Side-chain changes in a nanobody modelled against HpnK

The target is the hopanoid biosynthesis associated protein HpnK from Pseudomonadota.

Target sequence: MREIIFSADDFGLTESVNEAVERAHREGVLGQASLMVAAPAAEDAVRRARMLPGLKVGLHLVLVDGDSLLGHARLPHITGPDGRFSTNQAALGVRYFFSPAARRELRAEIEAQFAAFADSGLDLHHADAHKHFLLHPTIARLMIEIGRRYGLKRLRVPAEPPAVMAALGERVTFGDRVLYAWTRLLRAQARGLEVPDQVFGLKWSGHVTAERIARLLPLVPEGRTEIYTHPATRRDEALVRLMPDYEHVAEFEALLARYRS

Starting nanobody, numbered sequentially along the chain: EVQLAESGGGLVEPGGSLRLSCAASGRNIELYDMGWGRQAPGKQRELVATISLKGIIKYVDSVKGRFTISRDNAKNTVYLQMNSLKPEDTAVYYCNAKSGPLSPKPTESWGQGTQVTVSS

In silico complex, binder last:
């Protein structure tokens, strides 16, 4: 049996993203969204979600290149003076792995993001991580440990099959194969949690167009498949700054398109 | 739902000191903006000191320099150190917790209060 779920990342980042999520759910194929609880438009996202009972909302855990919930005074080893996480994911990953002080702050922040989601009153459908930072073993462990206490049942581990991407004409590198193998190990370690059998949107991040979805759908394997996207109704100034290469509007339009099922 | 229990009130001479404690239960206060309010007889309750979940502290002018708010999230407790007490500080002091902005009904919880009396 084949089940395909369209999802949107960065829910809460801007009002243009939130509007796209609402419209793509009402008018298109979008079934779930991942909420950034510390992002500037998180309140707007939650208000919209309350009016969309069919939209499945989960936590988009932000631990890199984004706002922290607890701020610099509480997170001095993992955030800058502005309360934001560094954009340097590799440096943060090293710090999270080797620094006990950073790990204590990381644990506190992960706890706070799950708790803030719970305070919203929304049902915690799933969790994932901004920039796929759950691929980091320390983050994965803490996310699963803490998430279970908050009733987490579903986790996105972004296992994008290289064979399908090759069939679509994408170049598959040795690194892609190593990453895929790693994601399969992480799926095995997520005991008791529902994990998609495959995830698409990794190689095409920011460029999941209607044409690409149409080519992908006939090649989707058996099982549960998540296709994640980054939709917005406009390329507002914040999105241009944060994601200069993303085609947010095209991804939004792809969620409104009709596909042969 | 957070429940708040104040302690440490009492009778003190002008110029004296008291330390109020607020023990929270039911929820972790890490995500709450916490505070202390007071209500003198015949007056409305007023917040006099606040400490946000991020650690940002604010005081009203009448207590600035004399009162110190602090929080210990590990003990789920908030404190108010009151120094140089004046008769006009006489009031019932209440612990306050405000839920975060994502809550569907933003809630403000108050404890039952502890009496502080400053008299000669």
């Amino acid at each position: 049996m084949r089940e395909i779920i369209f999802s949107a990342d960065d829910f809460g980042l801007t009002e243009s993203v939130n509007e796209a999520v609402e419209r793509a759910h009402r008018e298109g194929v979008l079934g779930q969204a991942s909420l950034m609880v510390a992002a500037p438009a998180a309140e707007d996202a939650v208000r919209r979600a309350r009016m969309l009972p069919g939209l499945k909302v989960g936590l988009h855990l932000v631990l890199v290149d984004g706002d922290s919930l607890l701020g610099h005074a509480r997170l001095p080893h993992i955030t800058g003076p502005d309360g934001r996480f560094s954009t340097n994911q590799a440096a943060l990953g090293v710090r999270y792995f080797f620094s006990p002080a950073a790990r204590r702050e990381l644990r506190a922040e992960i706890e706070a993001q799950f708790a803030a989601f719970a305070d919203s009153g929304l049902d915690l459908h799933h969790a994932d991580a901004h920039k796929h930072f759950l691929l980091h073993p320390t983050i994965a462990r803490l996310m699963i440990e803490i998430g279970r206490r908050y009733g987490l049942k579903r986790l996105r581990v972004p296992a994008e099959p290289p064979a399908v991407m090759a069939a679509l004409g994408e170049r598959v590198t040795f690194g892609d194969r190593v990453l895929y193998a790693w994601t399969r190990l992480l799926r095995a370690q997520a005991r008791g949690l529902e994990v998609p059998d495959q995830v698409f949107g990794l190689k095409w991040s920011g460029h999941v167009t209607a044409e690409r979805i149409a080519r992908l759908l006939p090649l989707v394997p058996e099982g549960r498949t998540e296709i994640y996207t980054h939709p917005a109704t406009r390329r507002d100034e914040a999105l241009v700054r944060l994601m200069p290469d993303y085609e947010h509007v095209a991804e939004f339009e792809a969620l409104l398109a009709r596909y042969r099922s | 739902e957070v429940q708040l229990a104040e302690s440490g009130g009492g009778l003190v001479e002008p110029g004296g000191s008291l330390r109020l404690s607020c023990a929270a239960s039911g929820r972790n206060i890490e995500l709450y903006d916490m505070g202390w309010g007071r209500q003198a007889p015949g007056k409305q309750r007023e917040l006099v000191a606040t400490i946000s979940l991020k650690g940002i502290i604010k005081y009203v002018d009448s207590v600035k320099g004399r009162f110190t708010i602090s929080r210990d999230n590990a003990k789920n407790t908030v404190y108010l150190q009151m120094n140089s007490l004046k008769p006009e500080d006489t009031a019932v002091y209440y612990c306050n917790a405000k839920s975060g902005p994502l809550s569907p009904k933003p809630t403000e919880s108050w404890g039952q209060g502890t009496q502080v009396t400053v008299s000669s």

All structures and binding effects here are computed estimates that experiments would have to confirm.

1. Leucine 102 to glycine with serine 103 to arginine on the binder: predicted binding is sharply down versus the parent sequence, here the starting nanobody. Leu102 in CDR3 rests against target Val37, Ala42, Glu43, Ala116 and Ser120, while Ser103 only grazes target Arg50 and Asp119. The variant cannot be placed reliably. Lost leucine packing is a plausible cause, though the two effects are not separated. Neither change is kept.

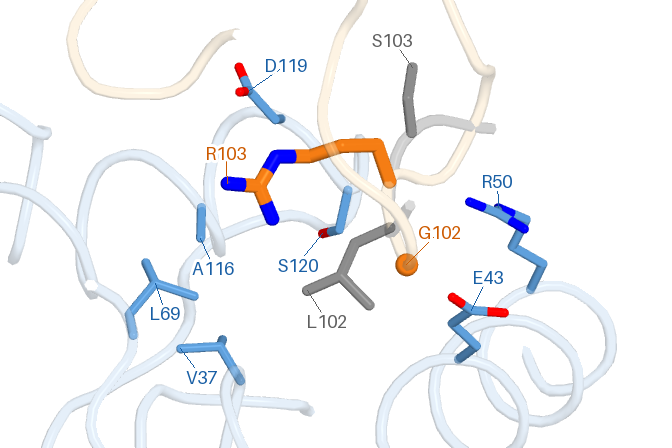
Leucine 102 to glycine and serine 103 to arginine, overlaid on the earlier pose, with old side chains gray, new ones orange and target residues, including Val37, Arg50 and Asp119, blue. These views use one predicted model apiece and draw its polar contacts as dashes; the text follows the consensus of the predictions, so the two can differ.

2. Leucine 53 to isoleucine is expected to leave binding about as it is. This CDR2 residue keeps its backbone hydrogen bond to target Arg74 but stops packing against target Leu70, which suggests that this particular packing contributes little. Leucine stays.

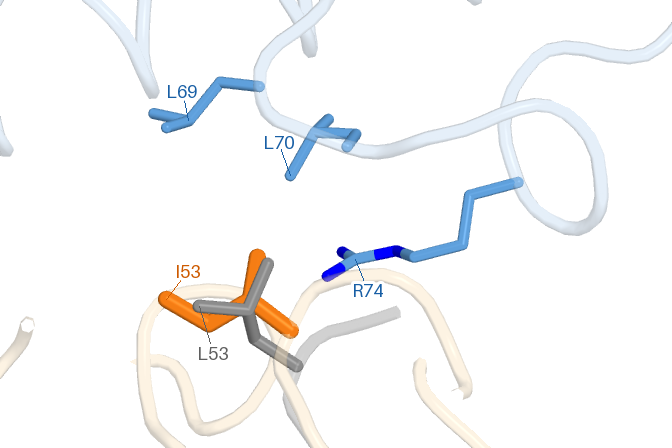
Leucine 53 to isoleucine beside target Leu69, Leu70 and Arg74.

3. With leucine 102 changed to serine, predicted engagement with the target fades badly, and no dependable binding geometry emerges. This isolates position 102: a small polar side chain probably cannot fill the largely nonpolar patch around target Val37, Ala42 and Ala116. The parent sequence stands.

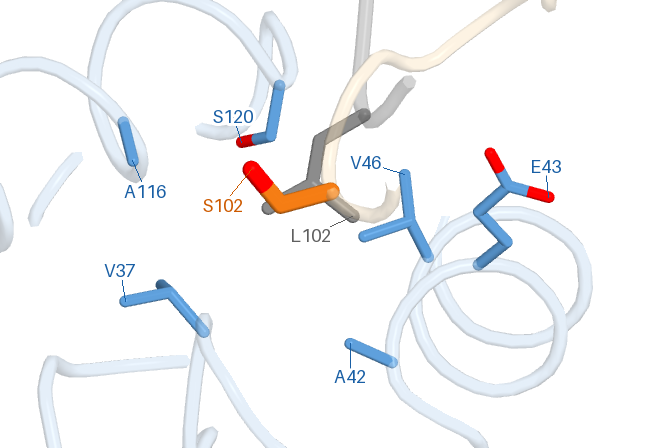
Leucine 102 to serine among target Val37, Ala42, Glu43 and Ala116.

4. Leucine 31 to lysine with serine 103 to histidine: computed binding is far below that of the parent sequence. Leu31 in CDR1 covers Ala112 and Ala115 on a target helix, whereas Ser103 contributes little contact. Alanines offer nothing to compensate a charge, so lysine is a reasonable suspect, but the variant's placement is too uncertain to check. Both changes are dropped.

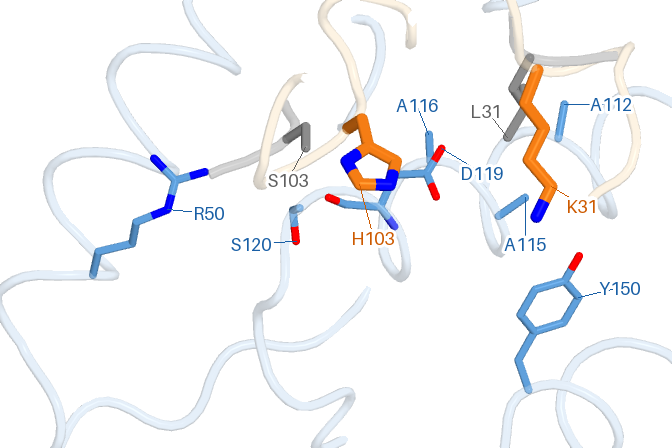
Leucine 31 to lysine and serine 103 to histidine, overlaid on the earlier pose near target Ala112, Ala115 and Asp119.

5. Glutamate 30 to methionine with leucine 102 to serine is expected to weaken binding greatly. The pair removes the salt bridge from Glu30 to target Arg74 along with the leucine's packing, leaving no convincing complex. Serine 102 was already very damaging alone, so this says little about methionine. Neither is retained.

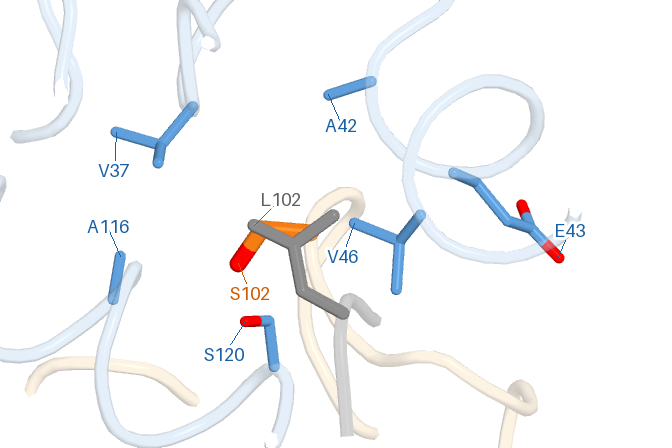
Leucine 102 to serine with target Val37, Ala42, Val46 and Ser120.

6. For the variant with lysine 54 to serine and serine 103 to leucine, modelled engagement falls steeply. Lys54 in CDR2 lies against target Leu70, which serine may be too short to reach, and leucine at 103 would sit near the target's charged Arg50 and Asp119. Without a trustworthy structure, either could be responsible. The parent sequence is unchanged.

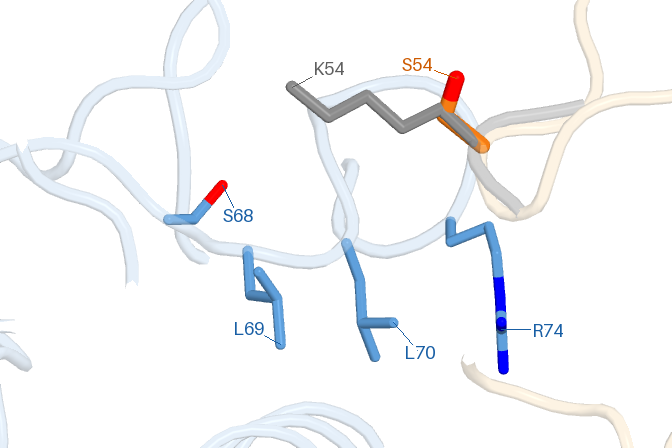
Lysine 54 to serine, overlaid on the earlier pose near target Ser68, Leu69 and Leu70.

7. Serine 103 to lysine on the binder: predicted binding is up versus the parent sequence. Where serine hardly reached the target, lysine packs against its Asp119. Extra length probably helps, and a positive charge suits an acidic neighbour, although no salt bridge appears. Lys103 joins the parent sequence.

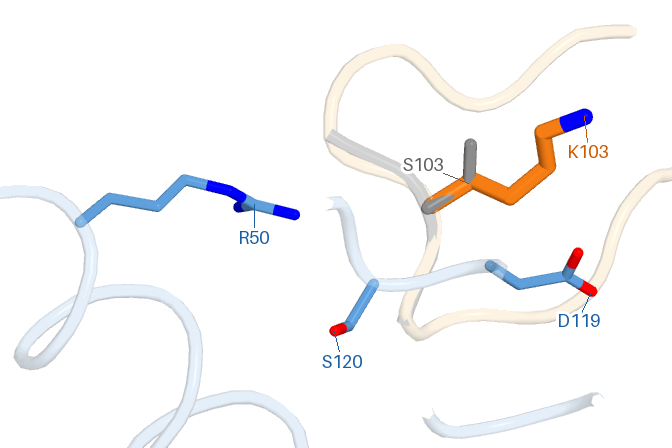
Serine 103 to lysine beside target Arg50, Asp119 and Ser120.

8. Leucine 31 to alanine with leucine 102 to tyrosine is expected to weaken binding severely. Alanine would reduce the cover over target Ala115, while tyrosine may be too bulky for the leucine's place by target Val37 and Ala42. Both explanations are inferences, since the variant has no well-defined docking position. It is discarded.

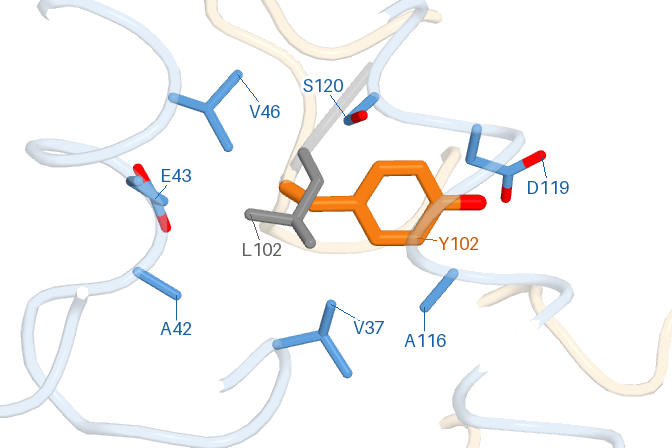
Leucine 102 to tyrosine, overlaid on the earlier pose near target Val37, Ala42 and Ala116.

9. The glutamate 30 to lysine variant's engagement is predicted to fade sharply. Glutamate pairs with target Arg74, and reversing its charge leaves no reliable bound arrangement. The likely reason is that an attraction becomes a repulsion between two positive side chains. The change is not kept.

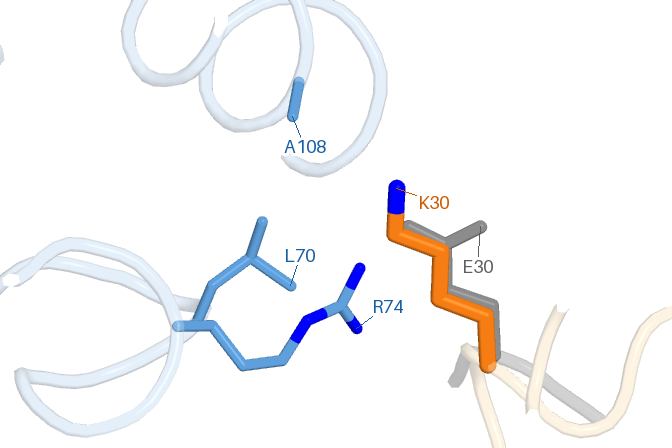
Glutamate 30 to lysine, overlaid on the earlier pose near target Leu70, Arg74 and Ala108.

10. Leucine 31 to aspartate with proline 101 to threonine: computed binding is far down. In the parent sequence, Leu31 touches target Ala115 and Pro101 touches target Glu43; the new contacts cannot be assigned. Burying a carboxylate against alanine is usually costly, and losing proline may loosen CDR3. The pair is set aside.

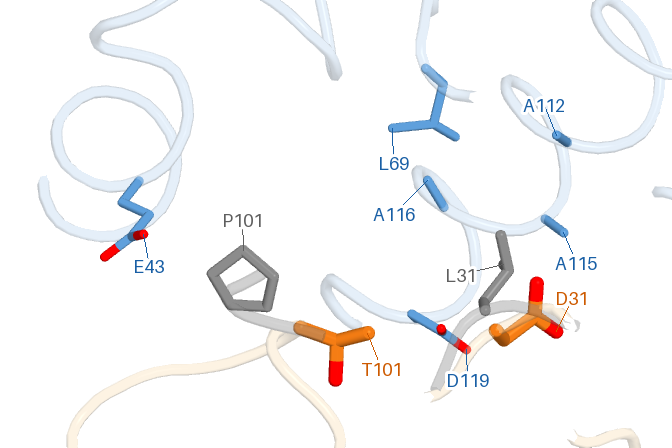
Leucine 31 to aspartate and proline 101 to threonine, overlaid on the earlier pose near target Glu43, Ala112 and Ala115.

11. Lysine 54 to arginine with proline 101 to isoleucine is expected to weaken binding. Lys54 currently hydrogen bonds to the backbone of target Ser68 and lies along Leu69, Leu70 and Gly71. Arginine adds a bond to the target's Leu69 backbone but packs only against Leu70, while position 101 shifts from target Glu43 to Leu69. The extra bond may not repay the lost packing or proline rigidity. Neither change carries forward.

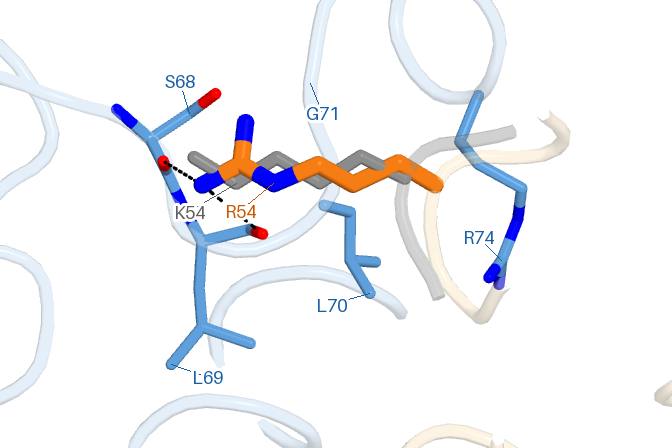
Lysine 54 to arginine along target Ser68, Leu69, Leu70 and Gly71.

12. With leucine 53 to arginine and lysine 103 to isoleucine, modelled engagement drops heavily, and the binder's position becomes uncertain. Arginine would bring charge to a contact with target Leu70, close to the target's own Arg74. Isoleucine replaces the helpful lysine beside target Asp119. Either could hurt, and both are rejected.

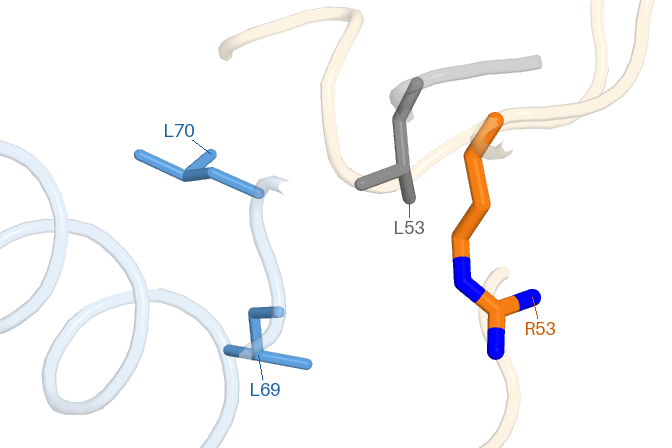
Leucine 53 to arginine beside target Leu69 and Leu70.

13. Leucine 53 to tyrosine with lysine 103 to leucine: predicted binding is much lower than for the parent sequence. The old residues touch target Leu70 and Asp119 respectively, and no credible structure shows where the new ones go. Leucine is a poor chemical match for aspartate, so tyrosine cannot be judged separately. The parent sequence stays.

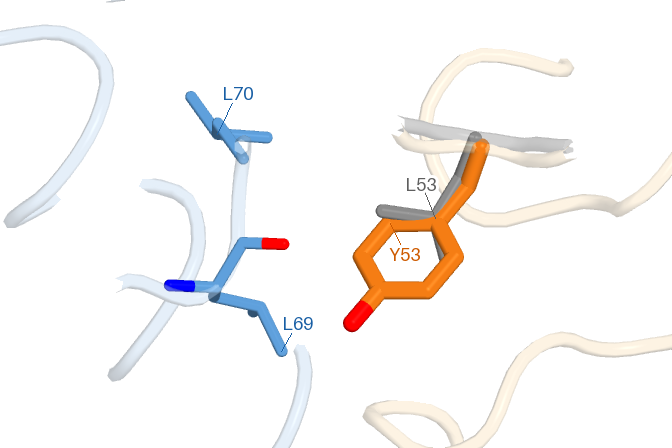
Leucine 53 to tyrosine, overlaid on the earlier pose near target Leu69 and Leu70.

14. Glutamate 30 to phenylalanine with proline 104 to tyrosine is expected to improve binding. Phe30 trades the salt bridge for a backbone hydrogen bond to target Arg74 and lies against target Glu111, Ala112 and Ala115. Tyr104 keeps proline's contact with target Arg50 and adds a backbone-to-backbone hydrogen bond with target Asp119. Binder Leu31 also reaches target Leu69, while Pro101 loses target Glu43, and Leu102 loses its bond to target Arg50 and its packing with Ala116. The gains apparently outweigh the losses, though neither change can take sole credit. Both enter the parent sequence.

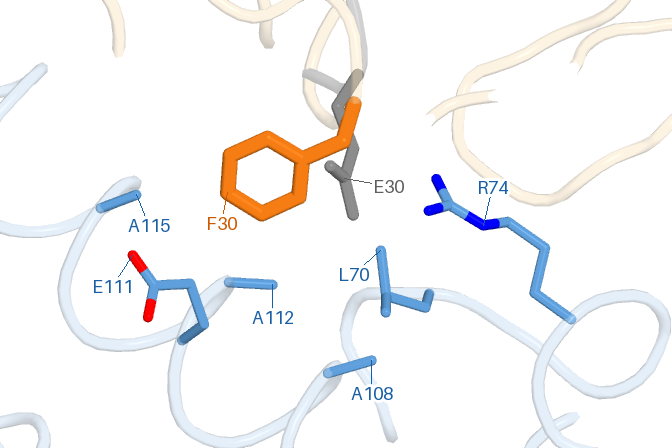
Glutamate 30 to phenylalanine with target Arg74, Glu111, Ala112 and Ala115.

15. For leucine 31 to isoleucine with leucine 102 to tyrosine, predicted engagement fades greatly. Ile31 still covers the target's helical alanines but loses its Leu69. Tyr102 leaves target Val37, Ala42 and Glu43 for Ala116 and Asp119, suggesting that the ring does not fit the leucine's site. Binder Tyr32 gains a hydrogen bond to target Asp119 as Tyr104 loses its own. Both leucines stay.

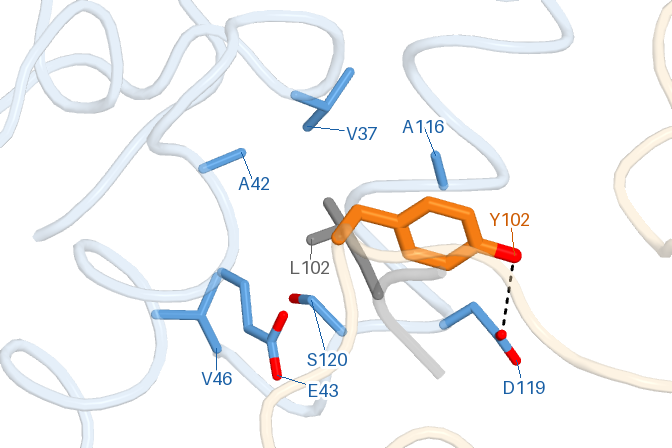
Leucine 102 to tyrosine among target Val37, Ala42, Ala116 and Asp119.

16. Leucine 53 to phenylalanine with tyrosine 104 to arginine: computed binding is steeply down. Phe53 adds target Leu69 to the leucine's contacts. Arg104, however, sits close to the like-charged target Arg50 and loses the backbone bond with target Asp119, and binder Phe30 loses its bond to target Arg74. Repulsion is a plausible explanation. The pair is dropped.

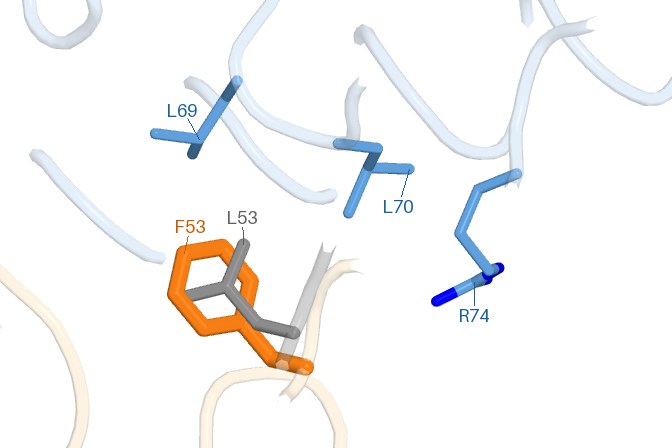
Leucine 53 to phenylalanine beside target Leu69, Leu70 and Arg74.

17. Leucine 53 to phenylalanine with glycine 55 to leucine is expected to improve binding. Phe53 again spans target Leu69 and Leu70, keeping its backbone bond to Arg74. Glycine only brushed target Ala73, whereas Leu55 rests against both Ala73 and Arg74. Broader cover of this loop seems to outweigh binder Leu31 and Lys54 losing target Leu69 and Gly71, respectively. The result also points to Arg104 as the likelier problem in step 16. Both changes are kept.

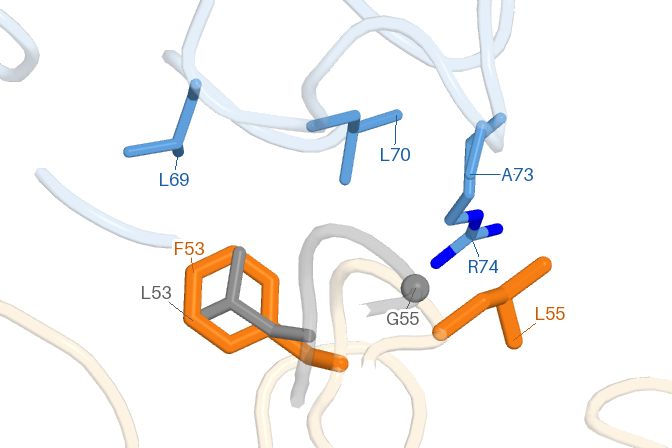
Leucine 53 to phenylalanine and glycine 55 to leucine with target Leu69, Leu70, Ala73 and Arg74.

The best design carries Phe30, Phe53, Leu55, Lys103 and Tyr104, and is predicted to bind far better than the starting nanobody.

Final sequence: EVQLAESGGGLVEPGGSLRLSCAASGRNIFLYDMGWGRQAPGKQRELVATISFKLIIKYVDSVKGRFTISRDNAKNTVYLQMNSLKPEDTAVYYCNAKSGPLKYKPTESWGQGTQVTVSS

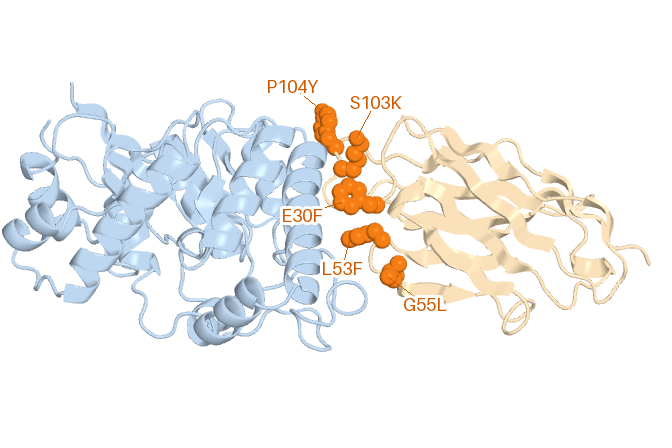
The whole final complex, with the target pale blue, the binder pale orange and side chains that differ from the start as orange spheres.

For this target, the predictions favor mostly nonpolar packing from all three binder loops. In CDR3, they favor leucine at 102 against target Val37, Ala42, Glu43 and Val46, followed by lysine at 103 beside target Asp119 and tyrosine at 104 against target Arg50. In CDR1, they favor phenylalanine at 30 and leucine at 31 over the alanine-rich target helix. In CDR2, they favor large hydrophobic residues at 53 and 55, flanking Lys54, on the target loop from Leu69 to Arg74. The support for Phe30 with Tyr104, and for Phe53 with Leu55, applies to each pair together.

The clearest things to avoid are a small polar residue at binder position 102 and a positive charge at 30. Paired changes also argue, less directly, against glycine or tyrosine at 102, charged or small residues at 31, aliphatic residues at 103, and arginine at 53 or 104, where the target has arginines of its own nearby.